Engineer: The starting design is a nanobody with this sequence: EVQLVESGGGVVQPGGSLRLSCAASGFTLRKARLYWYRQAAGIERELIASIGLRGNIRYVDSVKGRFTISRDNSENTMYLQMNSLRAEDTGLYYCAALIIYSEIYKATAYWGQGTLVTVSS

Its target is a polymerase nucleotidyl transferase domain-containing protein: MKVDLTSLMAELKEGLQTLYGDRLKGLYLFGSYARHEADEESDVDVLVVLDRVDNYSQEIDRTGQMVSVLSLEHGVTISRVFATEQRWLEDQTMFFLNVREEAVPV

Folding the sequences together gives this model.
Amino acid sequence: MKVDLTSLMAELKEGLQTLYGDRLKGLYLFGSYARHEADEESDVDVLVVLDRVDNYSQEIDRTGQMVSVLSLEHGVTISRVFATEQRWLEDQTMFFLNVREEAVPV
Amino acid sequence: EVQLVESGGGVVQPGGSLRLSCAASGFTLRKARLYWYRQAAGIERELIASIGLRGNIRYVDSVKGRFTISRDNSENTMYLQMNSLRAEDTGLYYCAALIIYSEIYKATAYWGQGTLVTVSS
Repeated sequence: MKVDLTSLMAELKEGLQTLYGDRLKGLYLFGSYARHEADEESDVDVLVVLDRVDNYSQEIDRTGQMVSVLSLEHGVTISRVFATEQRWLEDQTMFFLNVREEAVPV
Repeated sequence: EVQLVESGGGVVQPGGSLRLSCAASGFTLRKARLYWYRQAAGIERELIASIGLRGNIRYVDSVKGRFTISRDNSENTMYLQMNSLRAEDTGLYYCAALIIYSEIYKATAYWGQGTLVTVSS
């Protein structure tokens, strides 16, 4: 079955905005769903841009159960990456160069 | 302590009806995203219906028109009214809640233990 991506992304954004408030600086879809190349086994890849990321594993923990519930609700795996605004805008590693080329704002 | 307790499951003939209840304690249902799921043997849990934070209700296509999700905030209880039951509706039915505690940056999911629904002739 095809993922209702619009509904999924709206629910994810609402949850992250509730959780982080003003700390949430952006939310982007990237990867195969952003490139329109996804299949039934593709993850939904999202970039969560925060004001700061002092402890990466803590941000994973804070969002884990929300992401798990949304993944189950929509029948997909959601893969999340956290970055600061500075990294999102300026990081020159291959990952961020590629994500900036394909990312779709949520 | 947050708890969700389902009740109302049982054995029913095709075409029959059941009403499931999900009693919540330790939090206010109004403050959570609420879900009913079901799980048949050997497959993953599937969404049945949900109530979002703004009260928006969603159903999966297979139950639209037959099932009704609701909540009673004064009883802190969520319901699933199931009509026109079919054999494929057989399974273990779970309620779940997602609570976002913004003051401590924590999102937590709670699950009930499930109530069994069997639709058989």

How does the nanobody sit on it?

Analyst: It lies across a mostly helical surface. With each chain numbered sequentially, rather than by an antibody scheme, binder R33 and R54 form salt bridges with target E14, and binder R58 forms one with target E73. Binder Y35, Y37, L47 and W111 cover the patch made by target V69, L72 and E73. CDR3 spans the target helices carrying L19 and M66.

The structures here, and every verdict on whether binding rises, falls or holds, come from computation rather than measurement. Each step makes substitutions in the best binder so far, called the reference.

Engineer: What does Y35D in CDR1 do?

Analyst: It is predicted to be highly damaging. The tyrosine rests against target V69 and E73, whereas the aspartate variant has no reliable pose. Aspartate probably leaves the valine uncovered and brings a negative charge close to the glutamate.

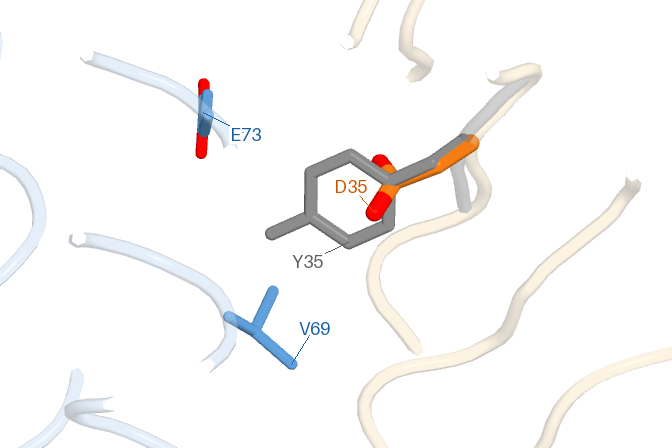
Y35D laid onto the earlier pose near target V69 and E73, with the old side chain gray, the new one orange and target residues blue. Dashes in these pictures mark polar contacts in a single prediction; the text counts only contacts that most of the models share.

Engineer: And Y105T, in CDR3?

Analyst: That variant is predicted to bind much more weakly. The ring lies against target L19, Y20, R23 and R62, and with threonine the binder cannot be placed with confidence. A short, branched side chain probably cannot span that patch.

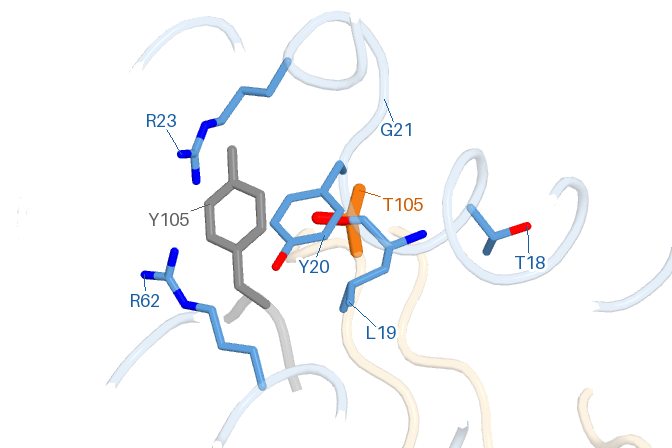
Y105T laid onto the earlier pose, near target L19, Y20, R23 and R62.

Engineer: How does S102M fare in the same loop?

Analyst: The calculation disfavors it. Serine only grazes target T18 and L19, while methionine settles against T18. The added contact does not explain the decline, and the serine stays.

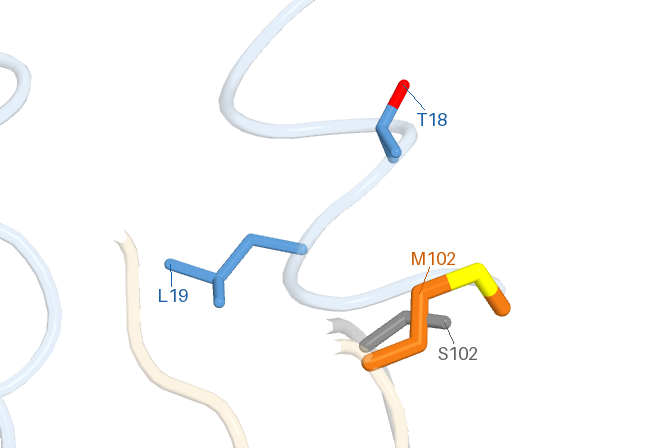
S102M beside target T18 and L19.

Engineer: What about Y35R?

Analyst: It is predicted to diminish binding. The tyrosine's packing against target V69 and E73 gives way to an uncertain pose. Arginine costs less than aspartate, perhaps because its charge suits target E73, but neither seems able to replace the ring.

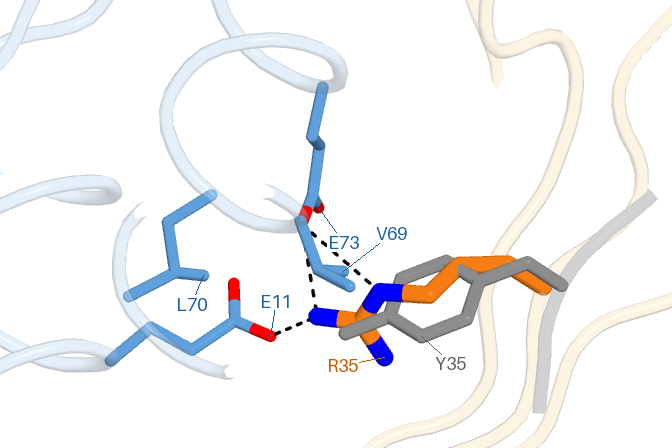
Y35R among target E11, V69, L70 and E73.

Engineer: What happens with Y105Q?

Analyst: This substitution is predicted to be harmful. Glutamine hydrogen-bonds to target R23 and R62 and still leans on R62, but gives up target L19 and Y20. Binder I100 also loses contact with target M66. In this setting, the new bonds apparently do not repay the lost packing.

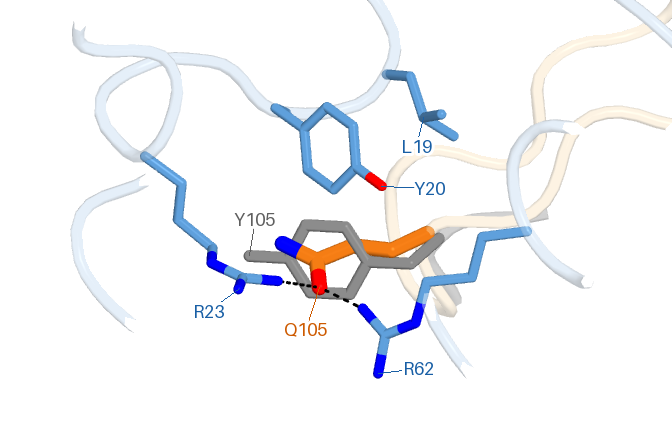
Y105Q with target L19, Y20, R23 and R62.

Engineer: And Y105D?

Analyst: It is strongly disfavored by the calculation. A negative charge might seem suited to target R23 and R62, which the tyrosine touches, yet no dependable pose emerges. Like threonine, aspartate may be too short to make up for the ring.

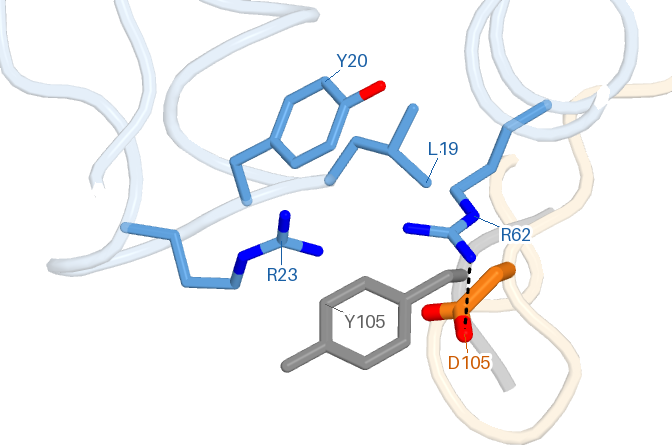
Y105D with target L19, Y20, R23 and R62.

Engineer: What comes of I100V, also in CDR3?

Analyst: It is predicted to diminish binding sharply. Isoleucine fits against target G15, T18, L19 and M66, and the valine variant has no convincing placement. Valine is only one carbon smaller, which suggests that the space beside the target glycine needs close filling.

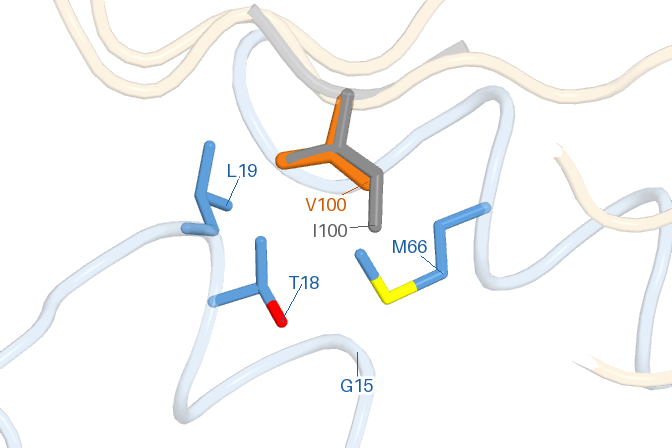
I100V against target G15, T18, L19 and M66.

Engineer: How about K106Q, further along that loop?

Analyst: This variant is predicted to bind more tightly, and it replaces the starting design as the reference. Lysine only brushes target L19 and R62, whereas glutamine hydrogen-bonds to the backbone of target D61. The backbone of binder Y105 also gains a bond to target R62. Removing a positive charge near that arginine may contribute.

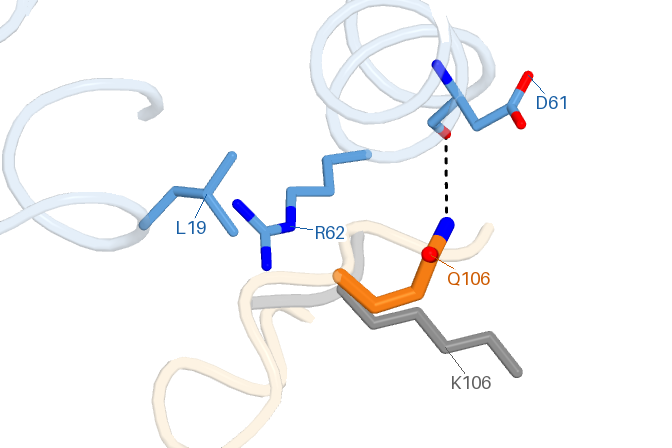
K106Q near target L19, D61 and R62.

Engineer: What does R58F do in CDR2?

Analyst: It is predicted to be very harmful. In the reference, the arginine forms salt bridges with target E11 and E73, and with phenylalanine the pose is uncertain. An uncharged ring cannot pair with those glutamates, which probably accounts for the loss.

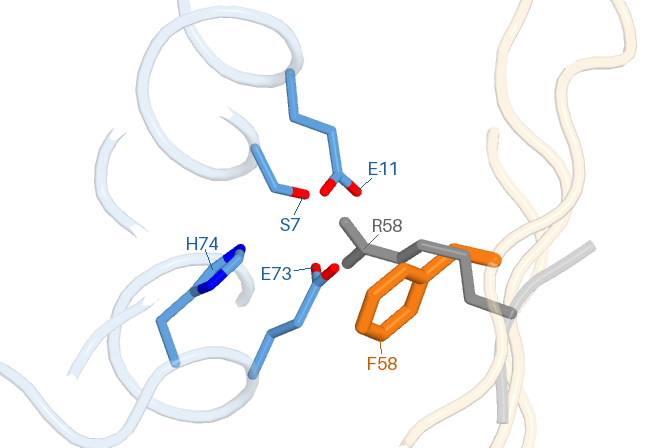
R58F near target S7, E11, E73 and H74.

Engineer: And the combination R54S+R58H+Y105P?

Analyst: The calculation strongly disfavors it, and finds no reliable pose. The step removes the arginine paired with target E14, the arginine paired with target E11 and E73, and the ring on the patch around target L19. Proline also constrains a stretch of backbone that bonds to target R62. Any of these could matter, and their effects cannot be separated.

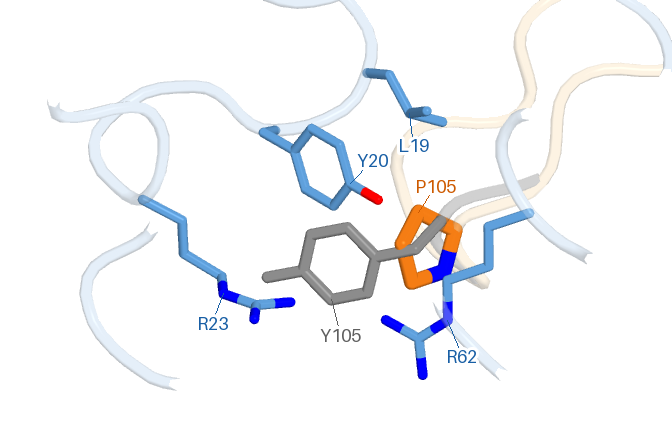
Y105P with target L19, Y20, R23 and R62.

Engineer: What about Q106N?

Analyst: The asparagine variant is predicted to bind far more weakly. Glutamine reaches the backbone of target D61, while asparagine leaves the binder without a settled position. Its amide sits one carbon closer to the main chain and may fall short, though that alone hardly explains so large a drop.

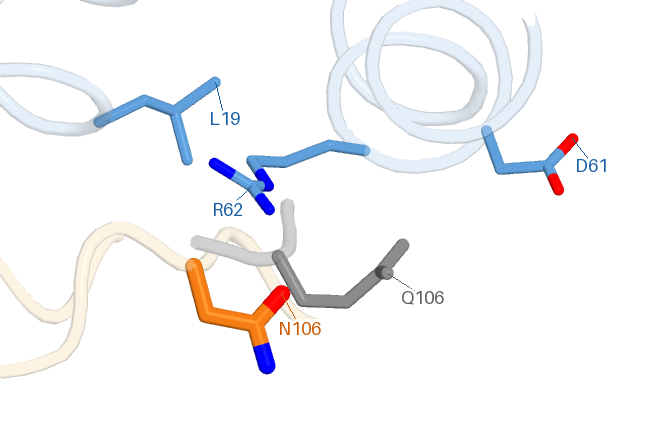
Q106N near target L19, D61 and R62.

Engineer: How does L53T in CDR2 turn out?

Analyst: It is predicted to be advantageous, and joins K106Q in the reference. Leucine presses against target E14, which threonine only skims. Elsewhere, binder Y35 gains a hydrogen bond to target E73, and binder I100 loses contact with target M66. A small polar residue is plausibly a better neighbor for a glutamate than a hydrophobic one.

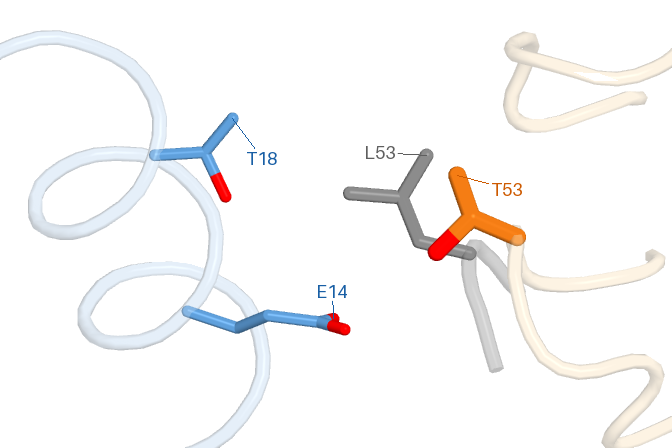
L53T beside target E14 and T18.

Engineer: What of S50I+L98I+S102N, across CDR2 and CDR3?

Analyst: Together they are predicted to be severely damaging. In the reference, binder L98 rests on target M66, binder S50 grazes target E73, and binder S102 grazes target T18 and L19. The variant has no trustworthy pose. Crowding near the glutamate or a poorer fit on the methionine is possible, but no single substitution can be blamed.

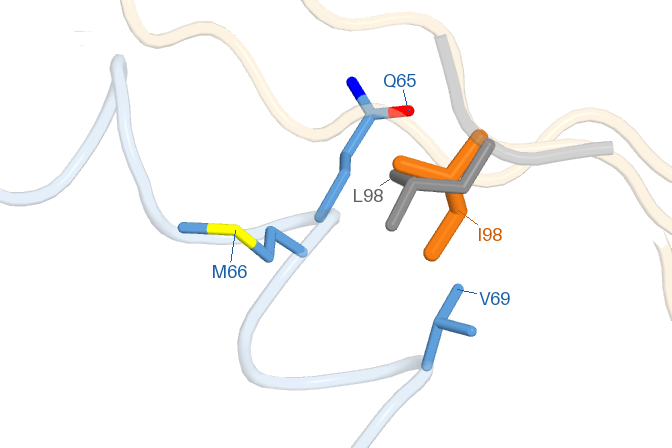
L98I laid onto the earlier pose, near target Q65, M66 and V69.

Engineer: And A109L, toward the end of CDR3?

Analyst: It is predicted to boost binding, and is carried forward. Leucine keeps alanine's backbone hydrogen bond to target Q65 and adds packing against target Q65 and V69, probably covering surface that a methyl group cannot reach.

Other contacts shift too. Binder R33 trades its salt bridge with target E14 and its bond to the target E11 backbone for salt bridges with target E11 and E73. Binder L47 gains contact with target L72, while binder Q106 loses its bond to target D61.

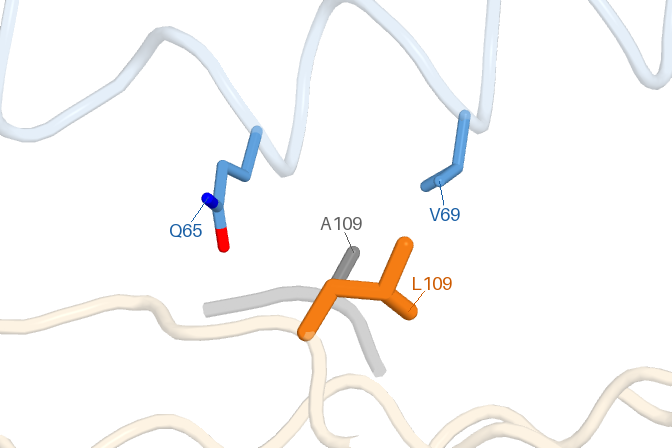
A109L beside target Q65 and V69.

Engineer: What does the nearby A107Q do?

Analyst: That variant is predicted to bind much more weakly. Alanine tucks against target M66, and with glutamine no clear pose is found. The loop probably runs too close to the target helix here to admit a long polar side chain.

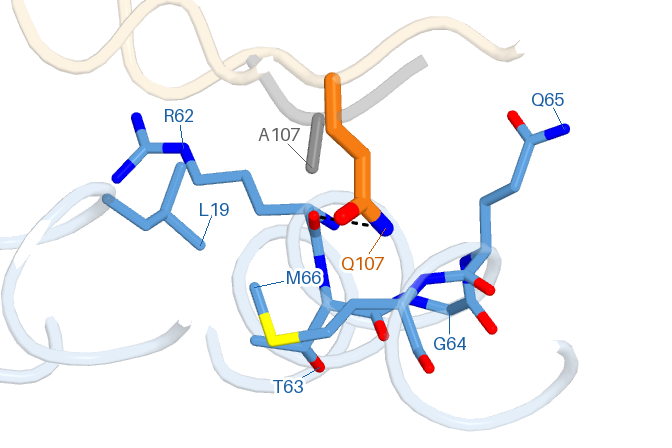
A107Q near target L19, R62, Q65 and M66.

Engineer: How about R54K in CDR2?

Analyst: It is predicted to be tolerated, with no real gain, so the reference keeps arginine. The salt bridge with target E14 fades to a glancing contact, and binder R58 comes away from target H74. That bridge seems to matter little, at least while the positive charge remains.

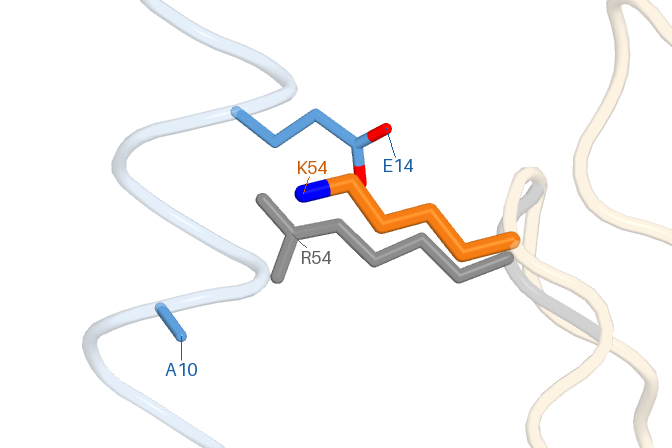
R54K near target A10 and E14.

Engineer: And Q106W?

Analyst: This one is predicted to be harmless but no better, and is not kept. Glutamine by now only brushes target L19, while tryptophan lies against target D61 and R62. The backbones of binder Y105 and A107 gain hydrogen bonds to target R62, and binder R58 loses contact with target H74. There seems to be room for bulk, though the contacts do not explain why it brings no benefit.

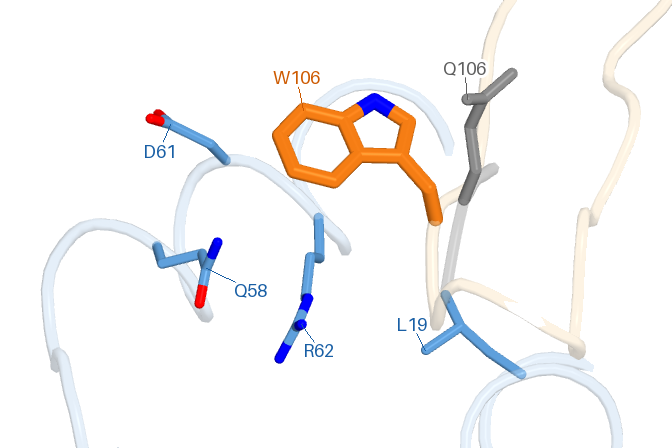
Q106W near target L19, Q58, D61 and R62.

Engineer: What happens with Y101D+S102P+Y105Q in CDR3?

Analyst: The combination is favored by the calculation and becomes the reference. Binder position 101 has no steady target contact before or after, and proline at 102 skims target T18 and L19 as serine does. Glutamine at 105 again trades the ring's broad packing for hydrogen bonds to target R23 and R62, still resting on R62. Binder Q106 and A107 gain bonds to the backbone of target D61 and R62 respectively, while binder I100 and A107 lose contact with target M66.

Y105Q alone is disfavored in the starting design, so context appears to matter. Proline may stiffen the loop helpfully, but the aspartate or the substitutions already kept could also be responsible.

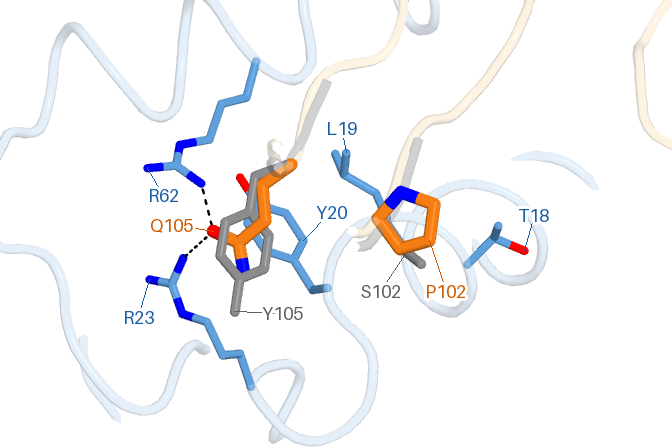
Y105Q and S102P with target T18, L19, Y20, R23 and R62.

Engineer: What does R58H do on its own?

Analyst: It is predicted to diminish binding, so arginine stays. Arginine bridges target E11 and E73 and lies against target H74, whereas histidine merely rests on E73. As with phenylalanine, the likely cost is the loss of a long, positively charged side chain between the glutamates.

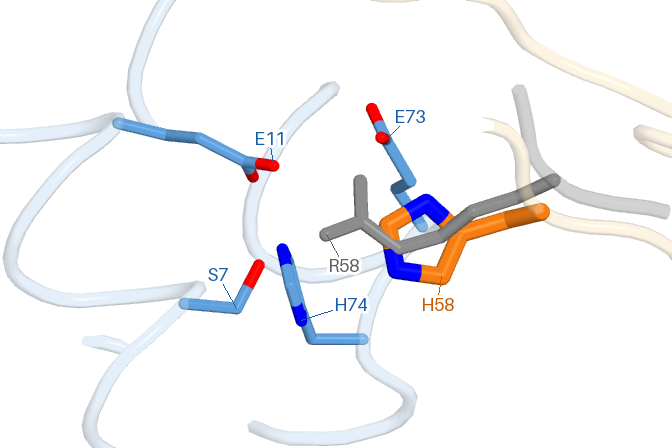
R58H near target S7, E11, E73 and H74.

Engineer: Which design comes out best overall?

Analyst: The one carrying L53T+Y101D+S102P+Y105Q+K106Q+A109L. It is predicted to bind far more tightly than the starting design, and its interface is modelled with confidence. Its sequence is: EVQLVESGGGVVQPGGSLRLSCAASGFTLRKARLYWYRQAAGIERELIASIGTRGNIRYVDSVKGRFTISRDNSENTMYLQMNSLRAEDTGLYYCAALIIDPEIQQATLYWGQGTLVTVSS

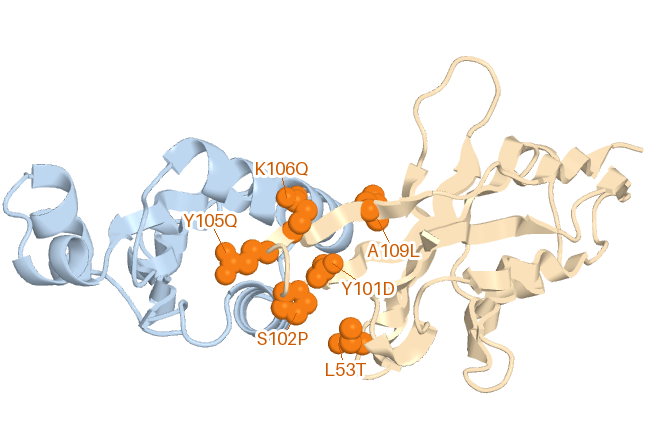
The final complex, with the target pale blue, the binder pale orange and side chains that differ from the start as orange spheres.

Engineer: So what does this target want from a binder?

Analyst: The predictions favor positive and polar side chains facing the target's glutamates. In the best design, binder R33 and R58 pair with target E11 and E73, while binder S50, T53 and N56 hydrogen-bond to target E73, E14 and E11 respectively. They also favor closely fitted packing: the ring of binder Y35 on target V69 and E73, a full isoleucine at binder 100 on target G15, T18 and L19, and leucine at binder 109 against target Q65.

Along target D61, R62 and Q65, the preferred CDR3 makes hydrogen bonds that often involve backbone, with a small alanine at binder 107 and glutamine at 106, where tryptophan is tolerated. Binder 105 appears to need reach, from tyrosine or, in the remodelled loop, glutamine.

The predictions argue against charged replacements at binder 35, giving up arginine at 58, shortening 100, short side chains at 105 or 106, and a long polar one at 107.